The binder covered a patch of a Roseibacillus thioesterase made up of an exposed strand edge, a neighbouring helix and the loops around them. All structures and outcomes described here are computational predictions, untested by experiment.

Target sequence: MAWSYRRQVTFPETDASGRVHFTSVLKWAEEAEHQFLAEKGIAVLTPEGGWPRVGVQCDYRLPFAFGDEFEVELVLAQMGRKSLRWSFRILNVSSDVAAEGEMTTVFVEQGEATEIPQAVRALLDE

Starting minibinder, 74 residues: QSLFLAALEAALALLAERGISNFEGYGPYDNPEEDFDADEIIDYRGHRFRVKIRVREDENGDYPIYFSIRLEDQ

The predicted pose of the binder on its target:
Amino acid sequence: MAWSYRRQVTFPETDASGRVHFTSVLKWAEEAEHQFLAEKGIAVLTPEGGWPRVGVQCDYRLPFAFGDEFEVELVLAQMGRKSLRWSFRILNVSSDVAAEGEMTTVFVEQGEATEIPQAVRALLDE
Amino acid sequence: QSLFLAALEAALALLAERGISNFEGYGPYDNPEEDFDADEIIDYRGHRFRVKIRVREDENGDYPIYFSIRLEDQ
């Protein structure tokens, strides 16, 4: 079952033409990942570390406009030793896949990429 | 992590400033748009990013945007 995150496009996310820049699409994917972690009780940031993003790739196919609702479907595609690979699809108001891609985050503790603790792995598997 | 996110956003902003004169970055276009390719290394506050952008006309005459951004600090 795909987890999803939903909100509306805000005015600052649009330009003079009323369209949404691809960098906003990246931010939406990040918002979804942060919400996913929060719902599983996994801290996004601590004084000692977090989940820095180290890569993103995306196809952006269909436009969004101010006030459009969008839905990010997010899947944890791979749990590596120190990293997570996420797949995402972003649906528009017509439920078409307007964007889709992957992103990679790395677990960092005390300033260094470290192995994901088993307790955290267990939360991610729930 | 906010440092990595800020660096990524700044790298994207610098790429947008560097002469993507035919690439606006705003949604797919269905009117005349040139094919566009970029594969650039961007340094921002000690972090190195590799940014790839590809725009190609698809079967429907639309111009979807592919992009890839990777931190390469080695």

The binder's third strand paired with the backbone of target V54, V56, C58 and Y60, while its helix and a long loop met around target F22. Each variant was built on and compared with the reference, the best design so far.

## Variant 1

G25H/L71I altered a loop glycine backbone-bonded to target F22 and a strand leucine paired with target V54. With both in place, predicted binding was about the same, and neither was kept. I71 preserved the leucine's contacts. H25 only grazed target D15 and H21, but binder Y26 took over its backbone bond, perhaps compensating.

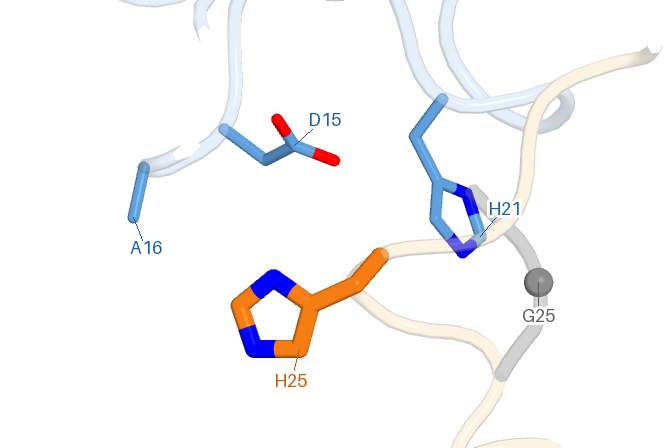
G25H near target D15 and H21, with the old binder overlaid on the new pose (old side chain gray, new orange, target blue). In every panel, a dashed line is a polar contact in that particular model; the description keeps to bonds found in a majority of the models.

## Variant 2

F4L/E9Q/I65W/S68A replaced helix residues F4, without a steady contact, and E9, salt-bridged to target K27, plus strand residues resting on target Y60 and Q57. The computed verdict was greatly reduced binding. No reliable pose emerged; losing the charge or crowding the strand with tryptophan could have contributed.

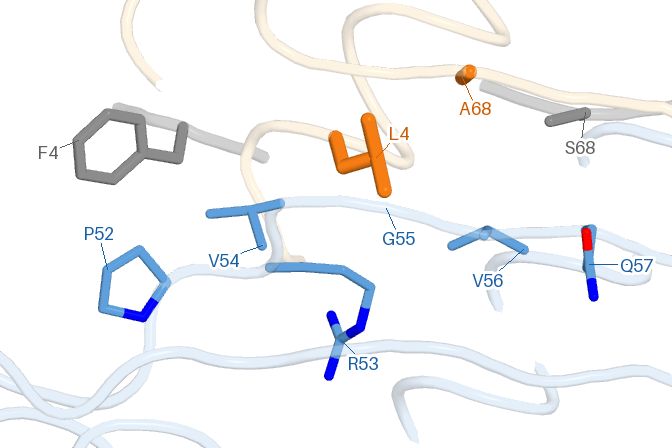
F4L and S68A, overlaid on the earlier pose beside target P52 to Q57.

## Variant 3

L5Y/L12I/I69R/L71V changed helix leucines that brushed target E30 and covered target F22, and strand residues paired with target V56 and V54. Against the reference, it lost heavily on predicted binding. Its placement was uncertain, so contacts cannot explain the loss, though arginine may have suited a formerly nonpolar position poorly.

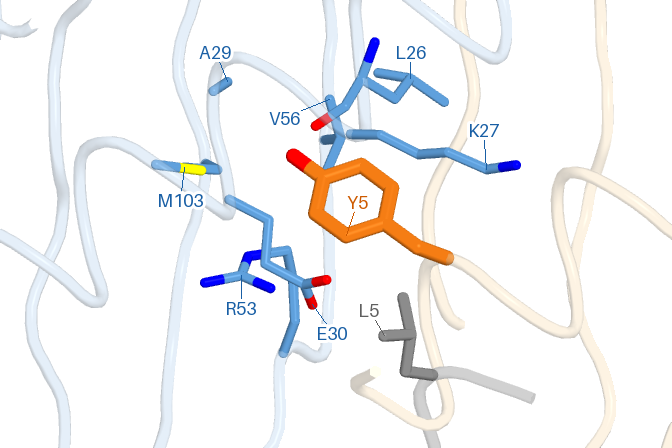
L5Y, overlaid on the earlier pose near target L26, K27 and E30.

## Variant 4

Y29P/F67V replaced a loop tyrosine with no steady partner and a strand phenylalanine lying against target F22, L26 and C58. Carrying both, the binder improved in predicted binding and became the reference. V67 kept those contacts, while P29 skimmed target R19. Binder P28 gained a backbone hydrogen bond to target R19, and binder D58 a salt bridge to target R61. Valine's preference for strands or proline's stiffening of the loop may have helped.

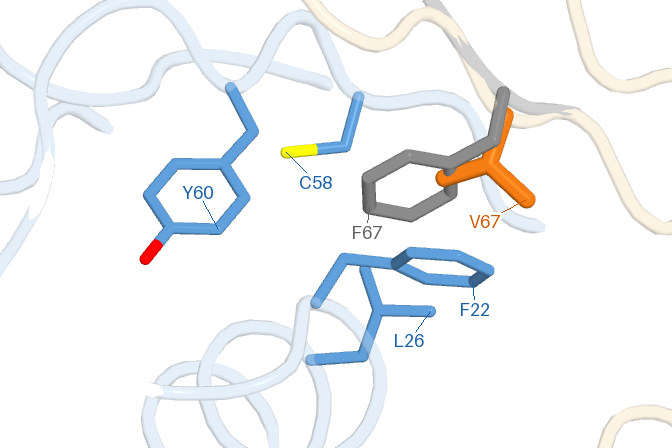
F67V among target F22, L26, C58 and Y60.

## Variant 5

F4I/D62R changed helix residue F4, by now lying across target R53 to V56, and a loop aspartate without steady contacts. In the model, the variant appeared to outbind the reference, and so replaced it. I4 covered the same stretch, R62 leaned on target L62, and binder Q1 hydrogen-bonded to target K27, although the bridge to target R61 disappeared. A more compact helix contact or arginine's long reach could account for the gain.

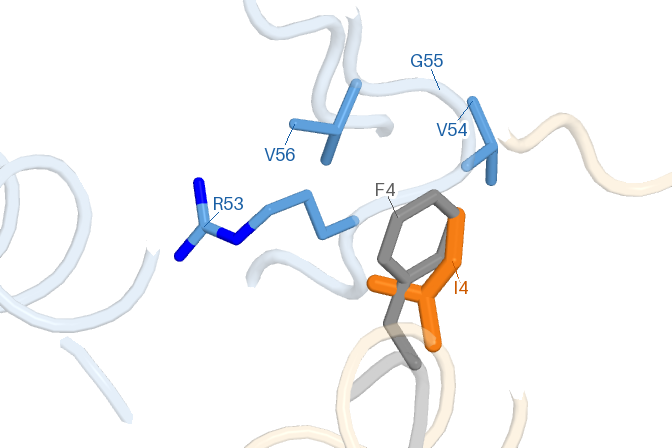
F4I beside target R53 to V56.

## Variant 6

Q1I/Y26T removed the terminal glutamine bonded to target K27 and a loop ring spanning target D15, R19, V20 and H21. The target was predicted to find this variant a looser partner. I1 still touched target K27 but lacked the hydrogen bond, and T26 reached only target D15. Either loss might have mattered.

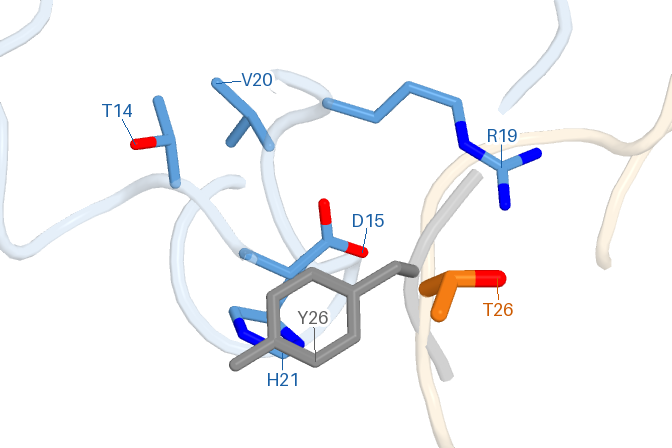
Y26T near target D15, R19, V20 and H21.

## Variant 7

I4Y/I65S replaced the helix isoleucine over target R53 to V56 and the strand isoleucine against target F22 and Y60. With these changes, the binder was expected to bind far worse. Y4 hydrogen-bonded to target E30, but S65 retained only its backbone bond, the pose shifted, and binder Q1 and E9 lost their bonds to target K27. The new polar contact probably could not repay the lost packing and bonds.

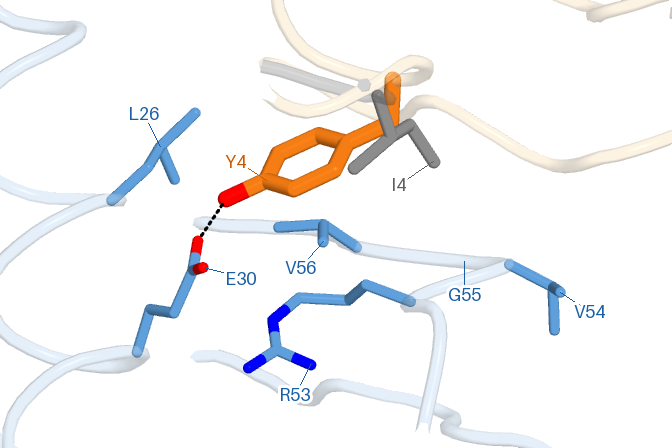
I4Y near target E30, R53 and V56.

## Variant 8

I4D/Y26R put charges at that same helix position and in place of the ring spanning target D15 and R19 to H21. The model's verdict was sharply reduced binding. D4 lay against target P52 and R53, bonding to the latter's backbone, while R26 made only glancing contacts. Binder L8 also left target F22. Charged side chains were probably poor substitutes for the earlier packing.

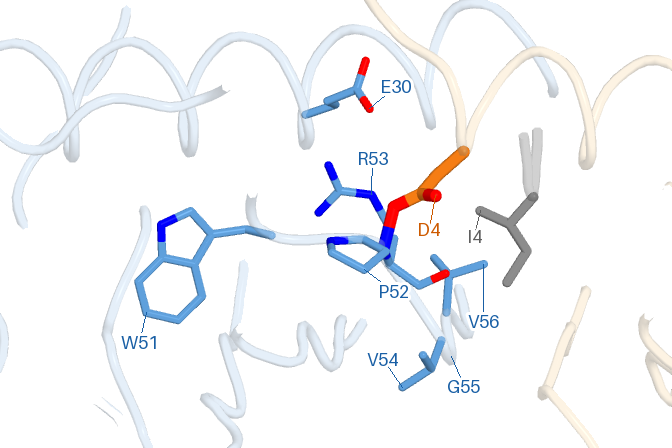
I4D beside target P52 to V56.

## Variant 9

Y26R/D30W/V67E/I69F replaced that ring again, a loop aspartate grazing target R19, the valine against target F22, L26 and C58, and the isoleucine paired with target V56. In predicted binding, it lost to the reference by a wide margin. W30 reached target Y60 and R61, but R26 sat near the like-charged target R19, and both strand positions lost their backbone bonds. Repulsion and broken strand pairing were plausible causes.

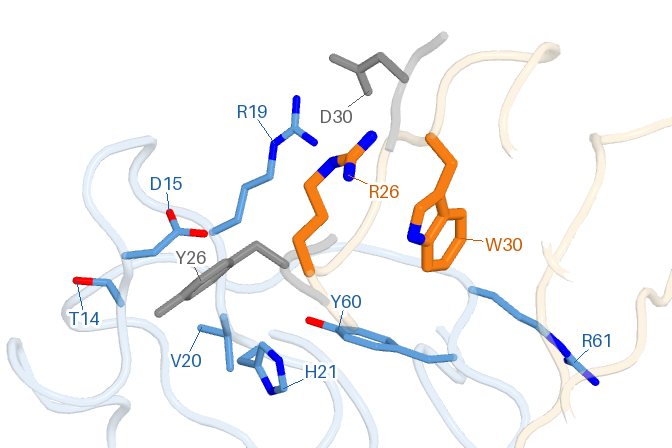
Y26R and D30W with target R19, Y60 and R61.

## Variant 10

Of the residues changed in L14I/P28A/N60E/E72L, only loop residue P28 steadily touched the target, along Y60 to P63. Carrying all four changes, the binder improved in computed binding and became the reference. A28 settled on target R19, binder P29 covered target Y60 to P63, and the backbone bond to target F22 passed from binder G25 to G27. Removing a proline may have let the loop seat better, although the other changes could have contributed.

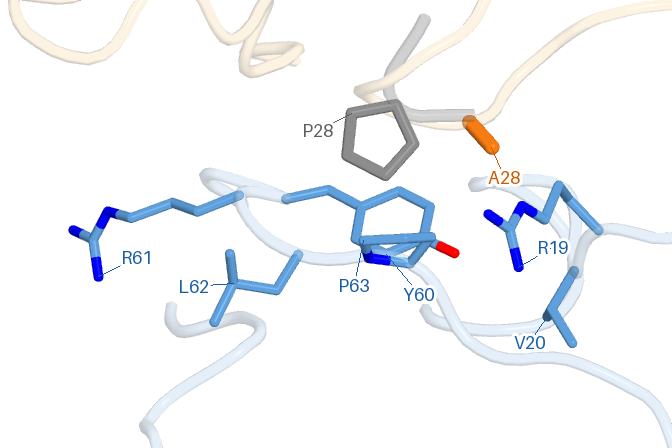
P28A with target R19 and Y60 to P63.

## Variant 11

Y26K/P29L/I65F/Q74L altered a tyrosine now just brushing target H21, the proline over target Y60 to P63, the strand isoleucine on target F22, and the free final residue. The modelled variant appeared to bind less well than the reference. K26 salt-bridged to target D15, F65 added packing on target Y60, and L74 met target V54 and V106. L29, however, lost the proline's contacts, which may have outweighed these gains.

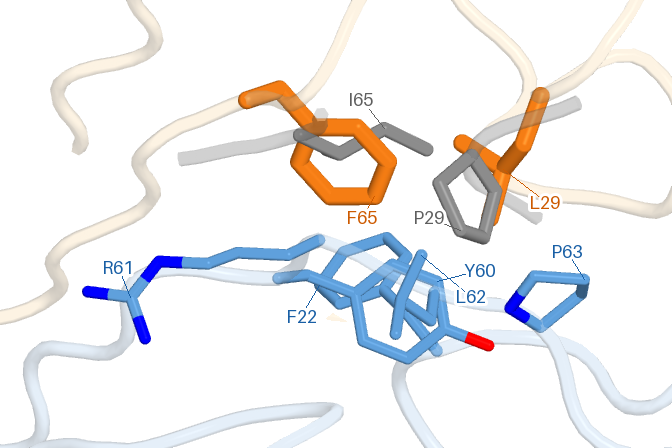
I65F and P29L with target F22 and Y60 to P63.

## Variant 12

L12R/V67L changed a helix residue and a strand residue that both rested on target F22. This was predicted to give the target a much looser partner. L67 kept the valine's contacts, whereas R12 turned to hydrogen-bond with target H21, and binder L8 and G27 lost their hold on target F22. Arginine probably disturbed this nonpolar cluster, though the larger leucine may have shared the blame.

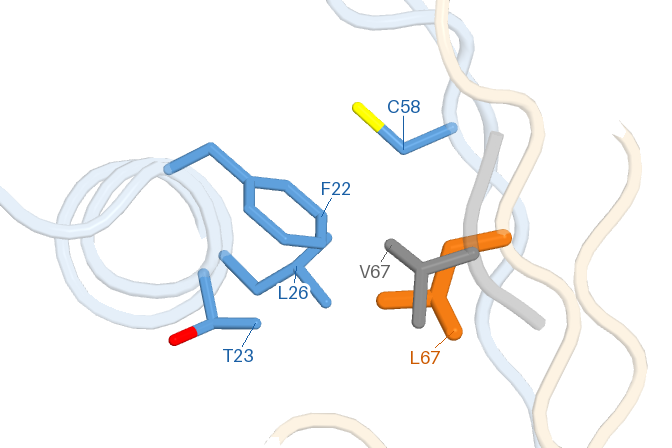
V67L near target F22, L26 and C58.

## Variant 13

G27T/V67T replaced the loop glycine backbone-bonded to target F22 and the valine packed against that residue. With both threonines in place, predicted binding was worse. T27 lost the bond, and binder A28 left target R19. T67 kept its contacts but brought a hydroxyl into nonpolar surroundings. Lost flexibility or added polarity could explain the decline.

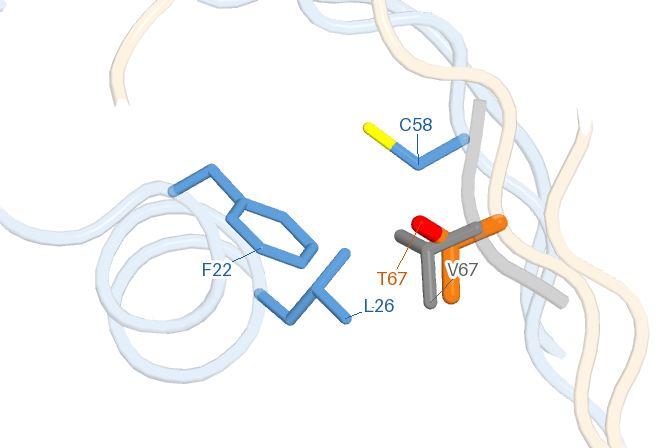
V67T near target F22, L26 and C58.

## Variant 14

Y26H/P29R exchanged the tyrosine skimming target H21 and the proline covering target Y60 to P63. The predicted verdict was reduced binding. H26 hydrogen-bonded to target D15 and S17, but R29 merely grazed target R19, and the loop's backbone bonds rearranged. As with P29L, new contacts elsewhere seemed unable to make up for the proline.

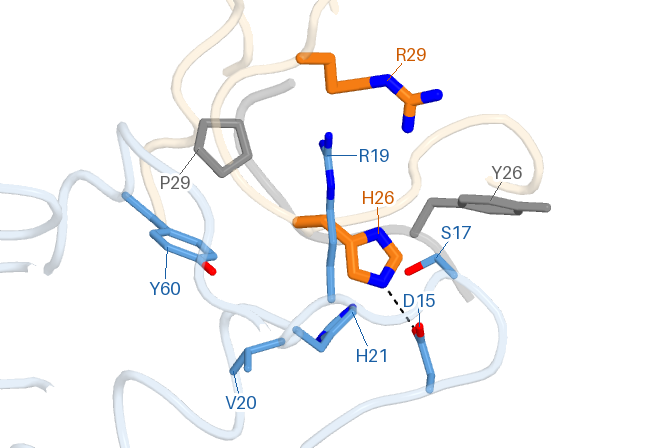
P29R and Y26H near target D15, S17 and R19, with the old binder overlaid on the new pose.

## Variant 15

E9A/A28S/R62F/S68V replaced the helix glutamate bridged to target K27, loop residues on target R19 and L62, and a strand serine on target Q57. It fell far behind the reference in modelled binding. V68 kept its contact, A9 only brushed target T23, S28 and F62 had no steady partners, and the pose shifted. Losing the salt bridge and loop contacts together probably unseated the binder.

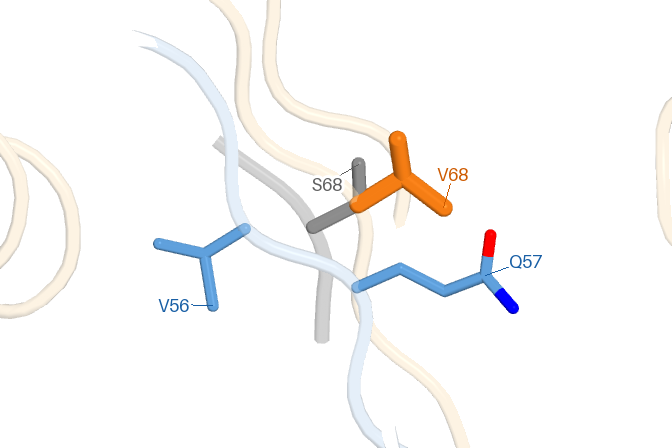
S68V beside target V56 and Q57.

## Variant 16

I53E/R70Y changed two strand residues at the margins, I53 near target F22 and R70 near target V54 and G55. Carrying both, the binder was severely impaired in predicted binding. Y70 lay on target G55, E53 had no steady contact, and binder S2 lost a backbone hydrogen bond to target E30. These modest differences hardly explain the drop; glutamate may have destabilized the binder's own core.

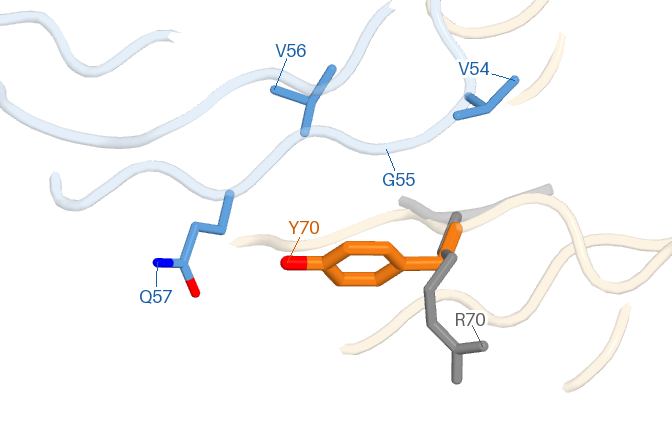
R70Y beside target V54 to Q57.

## What the target favored

Variant 10 was the best design, predicted to bind far better than the start. It carried F4I/L14I/P28A/Y29P/N60E/D62R/F67V/E72L.

Final sequence: QSLILAALEAALAILAERGISNFEGYGAPDNPEEDFDADEIIDYRGHRFRVKIRVREDEEGRYPIYVSIRLLDQ

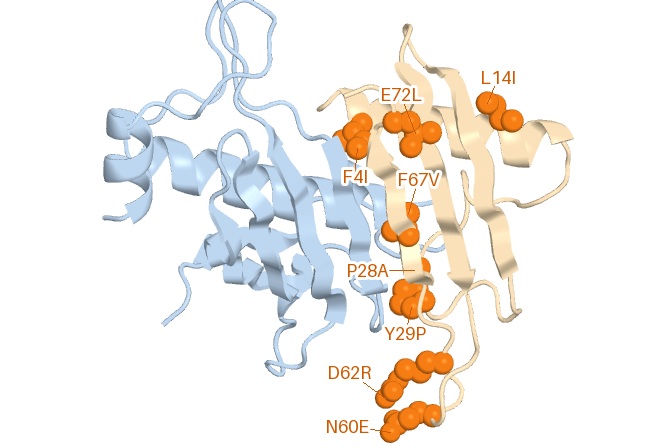
The final complex, with the target pale blue, the binder pale orange and side chains differing from the start as orange spheres.

Changes always came in groups, so preferences at single positions remain inferences. The predictions favored backbone pairing from binder positions 65, 67, 69 and 71 to the target's strand edge, with aliphatic L8, L12, I65 and V67 and aromatic F23 enclosing target F22. On the binder's helix, they favored isoleucine at 4 and glutamate at 9, opposite target K27. In its loop, they favored glycine at 27 for the backbone bond, a small alanine at 28, and proline at 29 over target Y60 to P63. They argued against polar or charged side chains at binder positions 4, 12, 53, 65, 67 and 69, and against trading established packing for peripheral hydrogen bonds or salt bridges.